# Stepwise edits to a minibinder against a ferric uptake regulator

The target is the ferric uptake regulation protein from Campylobacter.

Target sequence: MHTFDKFYMKFLELLRDYGYKNSAAKEQILKILFSSDEHLGASEIQTKIKSEFRRNVSLTAIYQFLNFLQDFGLVLSFEENGINKFELNLKSHHDHLVCTKCGATENFFDKDIEEKQEQICRNSGFKLEGHAMILYGICLKCQNK

Starting binder sequence: MERLVRQLLELVEDIAELMDEESAREFLRRARAATMEFGKQPADSLGELMEQMKRLFRQIQRIFQEVKRKEEIRLRSQ

In silico complex, binder last:
Amino acid sequence: MHTFDKFYMKFLELLRDYGYKNSAAKEQILKILFSSDEHLGASEIQTKIKSEFRRNVSLTAIYQFLNFLQDFGLVLSFEENGINKFELNLKSHHDHLVCTKCGATENFFDKDIEEKQEQICRNSGFKLEGHAMILYGICLKCQNK
Amino acid sequence: MERLVRQLLELVEDIAELMDEESAREFLRRARAATMEFGKQPADSLGELMEQMKRLFRQIQRIFQEVKRKEEIRLRSQ
């Protein structure tokens, strides 16, 4: 936890020496992403910044910073019920289950699936450098009326 | 450039703290090599330097995810 926070703050400080302007809003976006166990959309980040830091940050500014982080590979984005969601990319590896009825998301990790993915890449002459897997289905709550 | 490479190596060391000793050793070997190679590249403008840095961070991120994935497989094999 402390290492994650330290890394991102050092990253922003390093870029400032090379002309990238840091701001309190950018640090607050990172703190919200860092502390969240959930995937967050830009509107959710905006709401949390206002509630936790009493700062109004435009959605445009939030998207610009998230896209900047994504260019560095530091943020993953994915679609959840038609809304782009974001998470920091230095967390432990996991895959996702998404309910197509309610949009509920669960993380999972399965050793056998991971090993099969490696095997498939090896058999095709590929070096596996990463993957993203999302399984779409209907959660137990939505199966029960 | 030498200062930037030093700063980047410090960031790499910080990332290695997120994993166990075996994984950290493999991550550091690969990530330090990538950072040193980055330090050999000329950059004619700030924009070019920023693009080179984006490529380096994407490479470090790929190394991290590959090493962390193998760590997770090992830890869940018990």
């Amino acid at each position: 936890m402390h290492t994650f926070d330290k890394f991102y703050m050092k990253f922003l400080e390093l870029l400032r020496d090379y002309g990238y302007k840091n701001s309190a809003a950018k640090e607050q976006i990172l703190k919200i992403l860092f502390s969240s166990d959930e995937h967050l959309g830009a509107s959710e980040i905006q709401t949390k910044i206002k509630s936790e830091f009493r700062r109004n940050v435009s959605l445009t500014a939030i998207y610009q910073f998230l896209n900047f982080l994504q260019d560095f590979g530091l943020v993953l984005s994915f679609e959840e019920n038609g809304i782009n969601k974001f998470e920091l990319n230095l967390k432990s590896h996991h895959d996702h289950l998404v309910c197509t009825k309610c949009g509920a998301t669960e993380n999972f990790f399965d050793k056998d699936i991971e090993e099969k993915q490696e095997q498939i890449c090896r058999n095709s002459g590929f070096k596996l450098e990463g993957h993203a897997m999302i399984l779409y289905g209907i959660c137990l709550k939505c199966q029960n009326k | 450039m030498e200062r930037l490479v030093r700063q980047l190596l410090e960031l790499v060391e910080d990332i290695a703290e997120l994993m166990d000793e075996e994984s950290a050793r493999e991550f550091l070997r690969r990530a330090r090599a990538a950072t040193m190679e980055f330090g050999k590249q000329p950059a004619d403008s700030l924009g070019e330097l920023m693009e080179q840095m984006k490529r380096l961070f994407r490479q470090i991120q790929r190394i991290f995810q590959e090493v962390k994935r193998k760590e997770e497989i090992r830890l869940r094999s018990q």

All structures here are modeled, and every effect on binding is a prediction drawn from them, not a measurement.

Step 1. With R58P, in helix 3 of the binder, predicted binding is weaker than for the starting sequence. The arginine donates a hydrogen bond to the backbone of target D71, whereas the proline only rests against target F72. The lost bond and proline's tendency to disrupt helices are both plausible causes, and the start remains the parent sequence.

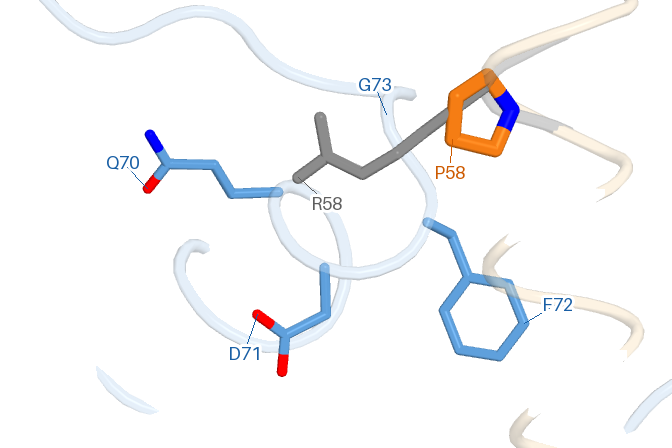
R58P beside target D71 and F72, with the old side chain in gray, the new one in orange and target residues in blue. Each close-up shows one of several predicted models, with close polar atoms joined by dashes; some don't hold up in repeat predictions, and the text doesn't count them.

Step 2. I73Y, late in helix 3, leaves predicted binding about the same. The isoleucine lies against target F109, K111 and E114, while the tyrosine concentrates on E114, touching it and hydrogen bonding to its backbone. The new bond may offset the narrower packing. The edit is not kept.

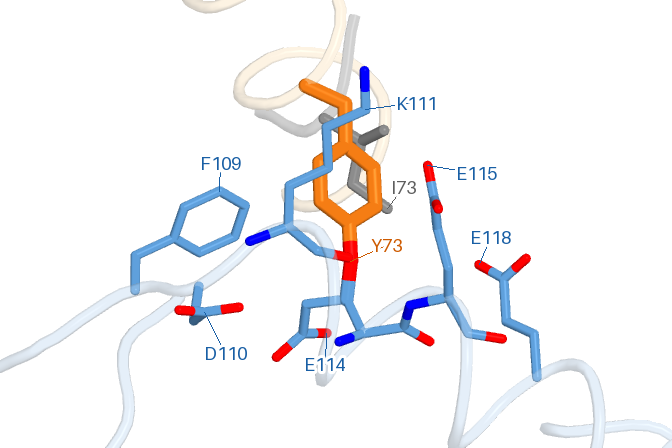
I73Y with target F109, K111 and E114.

Step 3. D14L, in helix 1, is computed to be highly favorable. The aspartate touches target K6 and forms a salt bridge with target K10. The leucine gives up that bridge, stays against K6 and reaches target F7, while binder R69 loses contact with target H93. Despite its lysines, this patch seems to suit a nonpolar side chain, probably because leucine can cover the aromatic ring and the hydrocarbon part of a lysine without the cost of stripping water from a carboxylate. This variant becomes the parent sequence.

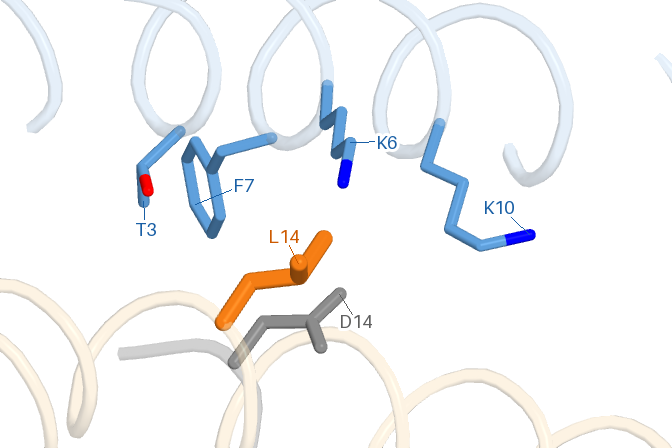
D14L among target T3, K6, F7 and K10.

Step 4. R69H, in helix 3, makes little difference to predicted binding. The arginine forms salt bridges with target E114 and E118, and the shorter, largely neutral histidine lies against target F109 instead. Either the ring contact compensates or the bridges contribute little. The parent sequence keeps R69.

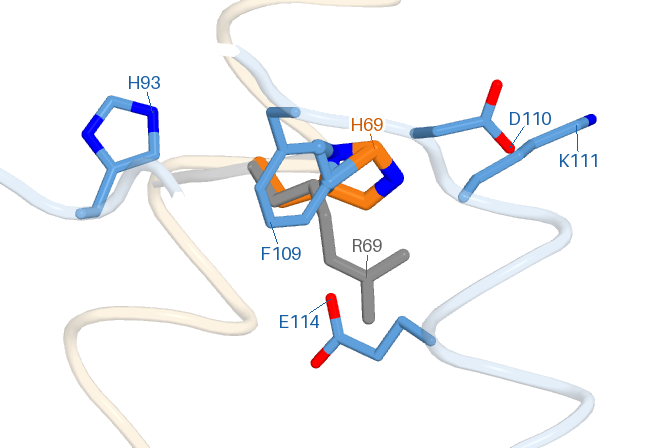
R69H near target H93, F109 and E114, with the old binder superimposed on the new pose.

Step 5. L4H in helix 1 and R58H in helix 3 are together computed to be neutral. Binder L4 touches target L14 and Y18, of which the histidine retains only Y18. Binder H58 preserves the hydrogen bond to the target D71 backbone and adds contact with target F72, and the binder's own L14 gains target T3. The result fits a role for that bond or for an intact helix, although the two edits could mask each other. Neither is carried forward.

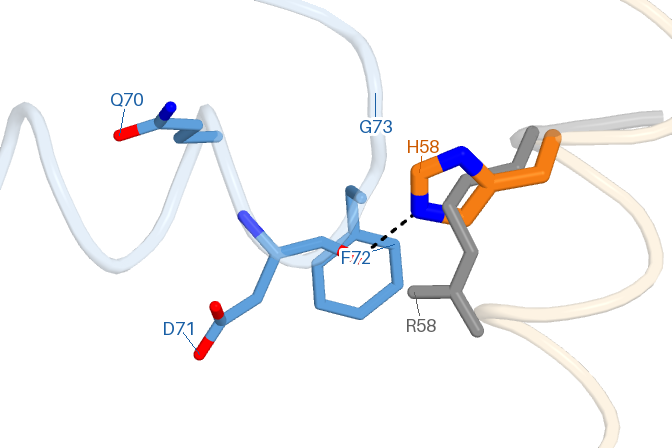
R58H beside target D71, F72 and G73.

Step 6. F57A, in helix 3, is predicted to diminish binding. The phenylalanine sits against target F11 and F72, while alanine reaches only F72. Cutting the ring back to a methyl group probably leaves a gap in this aromatic cluster, and the parent sequence retains F57.

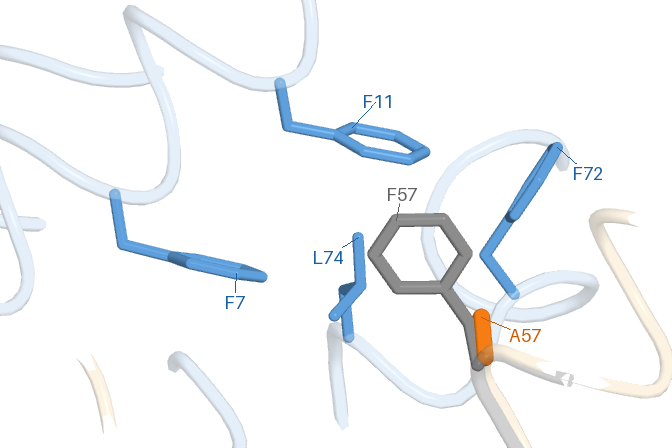
F57A with target F7, F11, F72 and L74.

Step 7. With E17R in helix 1 and R76K in helix 3, predicted binding is essentially unchanged. Binder E17 hydrogen bonds to target T3, whereas the arginine brings a positive charge close to target K6. Binder K76 lies on target F109 as the arginine does. Elsewhere, binder K68 meets target S92, binder E72 bonds to the target H93 backbone, and binder E66 approaches the like-charged target E129. These gains and repulsions may balance, and both edits are set aside.

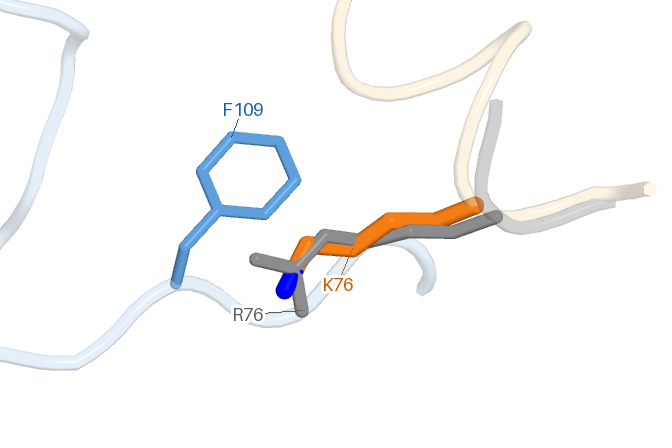
R76K next to target F109.

Step 8. E21P in helix 2 and E71Q in helix 3 leave the design about as likely to bind, by the model. Neither position makes lasting contact with the target before or after the edit. This proline may be tolerated because it lies near the start of its helix, where its missing amide hydrogen matters less. The parent sequence stands.

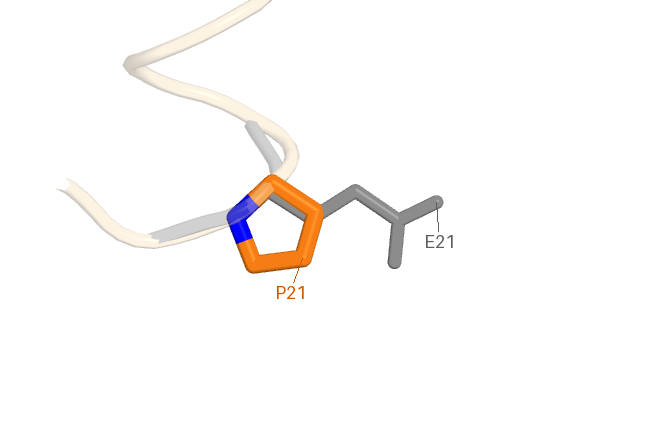
E21P, with the old binder superimposed on the new pose and no target residue near enough to draw.

Step 9. R3K, early in helix 1, has no clear effect on predicted binding. The lysine forms a salt bridge with target D17, where the arginine has no consistent partner in this comparison. An ion pair that competes with water often yields little, which may apply here. The edit is not retained.

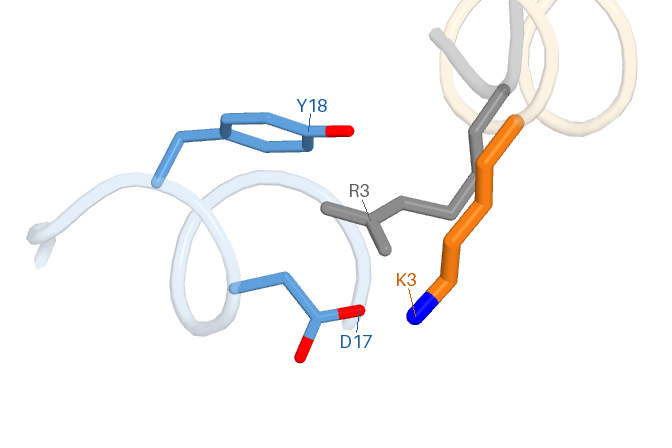
R3K near target D17 and Y18.

Step 10. F64V, in helix 3, is computed to be neutral. Both side chains touch target L90, which suggests that this contact does not need an aromatic ring. Binder L14 also gains target T3, and binder R69 loses its salt bridge with target E114. The parent sequence keeps F64.

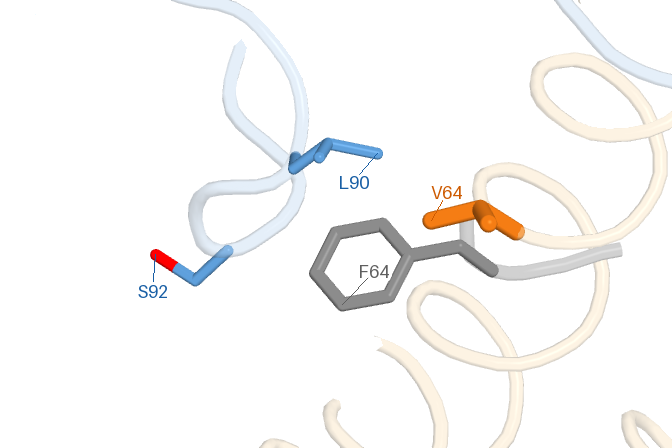
F64V beside target L90 and S92.

Step 11. When I15W in helix 1 accompanies F64V, predicted binding stays level with that of the parent sequence. The tryptophan keeps the isoleucine's contact with target F7 and extends to target L90, which binder position 64 no longer holds. The binder shifts on the target: its E10 meets target K10, its F57 meets target L74, and its Q61 bonds to the target G73 backbone. Binder R30 moves away from the like-charged target K127, binder R62 loses its bridge to target E129, and binder R69 stops resting on target E114. The larger ring appears to rearrange the interface without net benefit, and the pair is dropped.

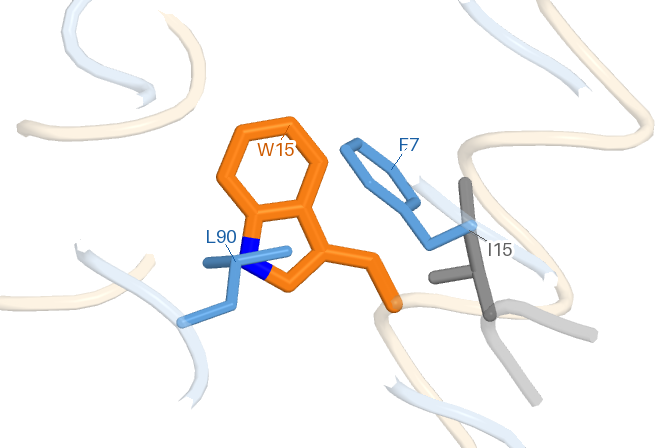
I15W with target F7 and L90.

Step 12. Q59E, in helix 3, is predicted neither to boost nor to diminish binding. Neither side chain engages the target consistently, so the added charge presumably has little to act on. Binder R69 regains contact with target H93, but the parent sequence is unchanged.

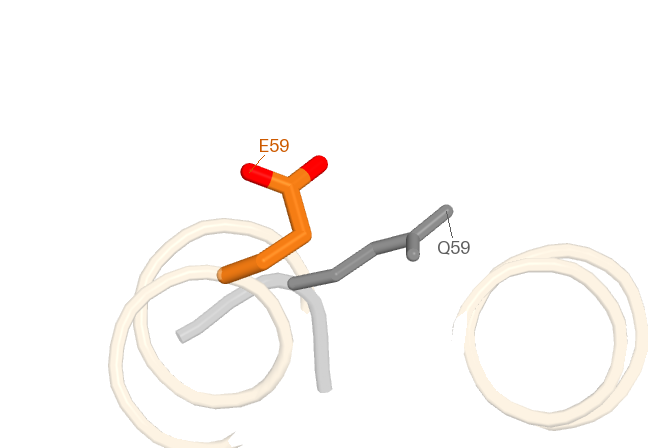
Q59E, with no target residue close enough to be shown.

Step 13. With Q61L and R76A, both in helix 3, predicted binding is stronger. Binder Q61 touches target L74 and N89 and hydrogen bonds to the latter, while the leucine settles against target G73, L74 and L90. At binder position 76, the arginine's contact with target F109 gives way to an alanine contact with target K111. Binder E72 also gains contact with target S92 and a bond to the target H93 backbone. Matching a leucine to two nonpolar loop side chains is a plausible source of the gain, but neither edit is tested alone. Both enter the parent sequence.

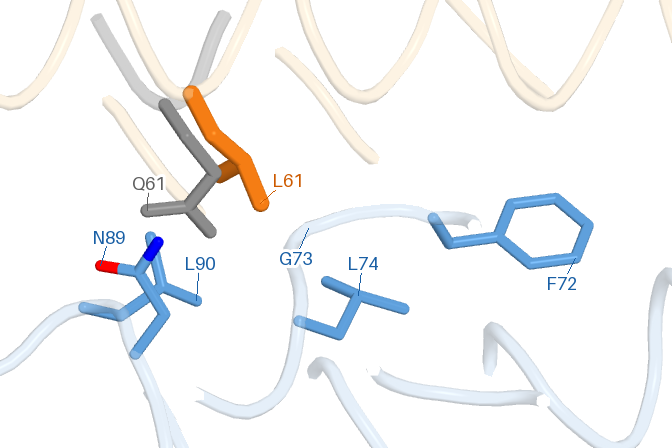
Q61L among target G73, L74, N89 and L90.

Step 14. R30V in helix 2 and E66D in helix 3 bring no appreciable change in modeled binding. The valine removes a positive charge from near target K127 and makes no lasting contact itself. Binder E66 only grazes target K127 and L128, and the aspartate grazes just L128. Binder Q7 and Q65 gain hydrogen bonds to target D17 and the target K91 backbone, respectively, and binder K68 meets target S92. The like-charge pairing seems to cost little, and neither edit is kept.

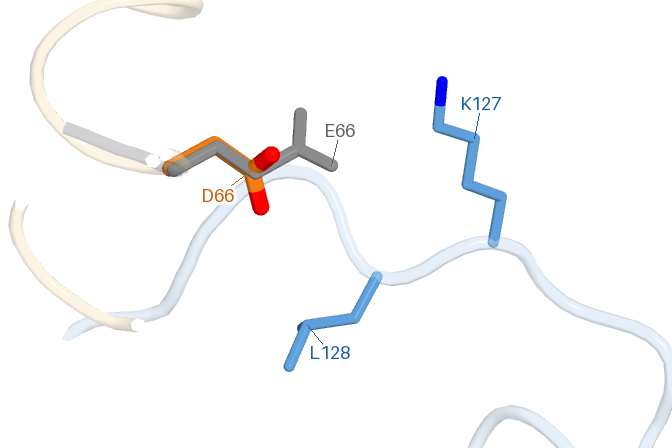
E66D near target K127 and L128.

Step 15. L11I in helix 1 and K68Y in helix 3 make the design less likely to bind, by the model. Binder position 11 keeps target F7 and K10 but exchanges target F11 for target L14. Binder K68 only brushes target S92, and the tyrosine skims target K91, S92 and H93. Binder E72 loses its packing and hydrogen bonds at target S92 and H93, although binder Q7 and Q65 gain bonds to target D17 and the target N89 backbone. The β-branched isoleucine may fit less well, or the tyrosine may unsettle the loop contacts; the two cannot be separated here. The parent sequence stands.

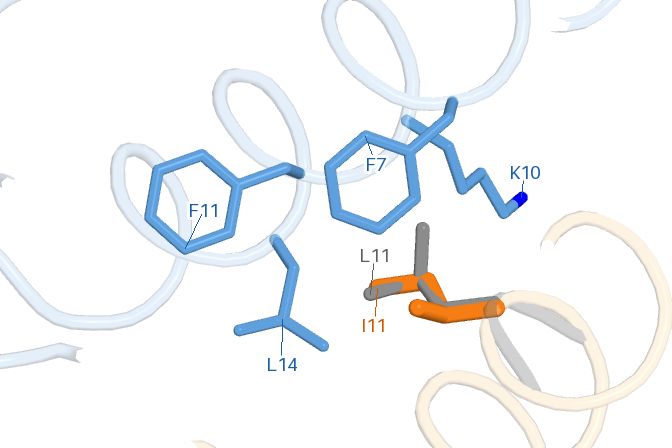
L11I among target F7, K10, F11 and L14, with the old binder superimposed on the new pose.

Step 16. F57Y, in helix 3, leaves predicted binding where it was. Both rings contact target F7, F11 and F72, which, together with the alanine result, suggests that aromatic bulk is what counts. Binder R58 gains a backbone-to-backbone bond with target F72, and binder Q65 bonds to target H94. Meanwhile, binder L61 loses target G73, and binder E72 loses its packing on target S92 and its bond to the target H93 backbone. The edit is not adopted.

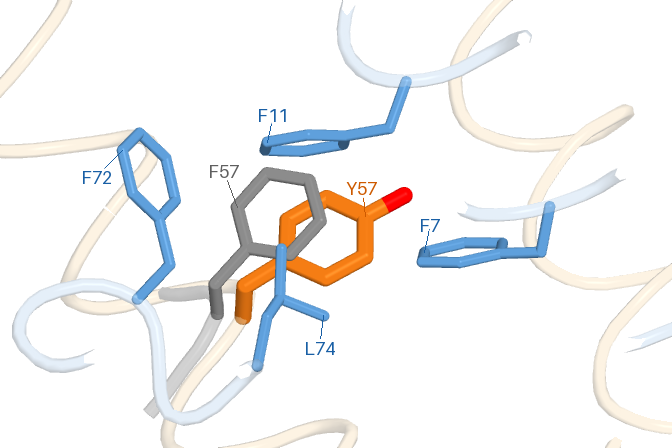
F57Y with target F7, F11, F72 and L74.

Step 17. Q65K and I73K, both in helix 3, are computed to be neutral as a pair. Binder K65 hydrogen bonds to target N89 as the glutamine does, and adds packing and a backbone bond there. Binder I73 rests against target K111, E114 and E115, whereas the lysine makes only glancing contact with these and target F109. Binder R69 gains a bond to target H131, binder L14 loses target K10, and binder E72 loses the same contacts as in step 16. The changes may offset one another, and neither edit is carried forward.

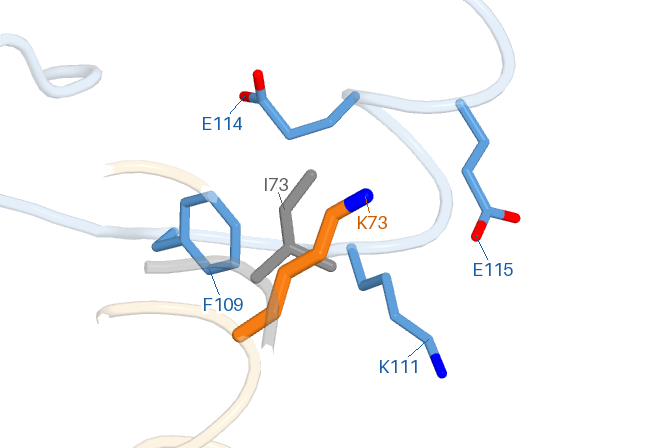
I73K near target F109, K111, E114 and E115.

The best design overall is the variant from step 13, which carries D14L, Q61L and R76A. Its modeled interface is confident, and its predicted binding is much stronger than that of the start.

Final binder sequence: MERLVRQLLELVELIAELMDEESAREFLRRARAATMEFGKQPADSLGELMEQMKRLFRQILRIFQEVKRKEEIRLASQ

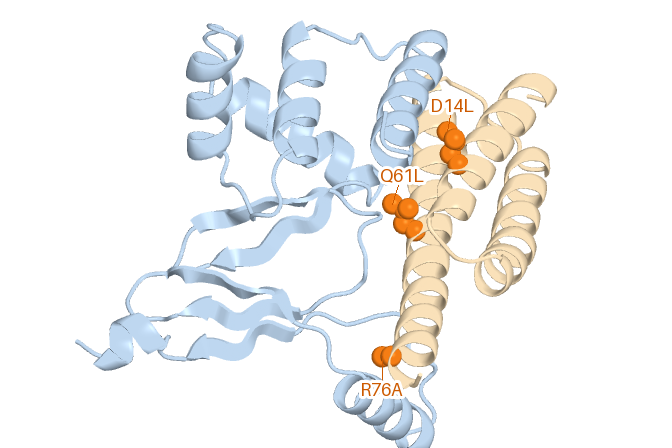
The whole final complex, with the target in pale blue, the binder in pale orange and the side chains changed by D14L, Q61L and R76A as orange spheres.

The predictions favor a nonpolar face shared by binder helices 1 and 3. The clearest preferences are leucine over aspartate at binder position 14, against target K6, F7 and K10, and an aromatic ring at binder position 57, among target F7, F11 and F72. Binder L61, facing target L74 and L90, is favored in combination with A76. In the model, binder L4, L8, L11, I15, M50 and M53 extend this face, and binder position 64 accepts either phenylalanine or valine.

The surrounding polar contacts include binder R58 with target D71, binder Q65 with target N89, binder R69 with target E114 and E118, and binder E72 with target S92 and H93. Several of these positions tolerate other polar side chains, and extra hydrogen bonds or salt bridges bring no evident predicted gain by themselves. The predictions disfavor proline at binder position 58, alanine at 57, and the pairing of L11I with K68Y.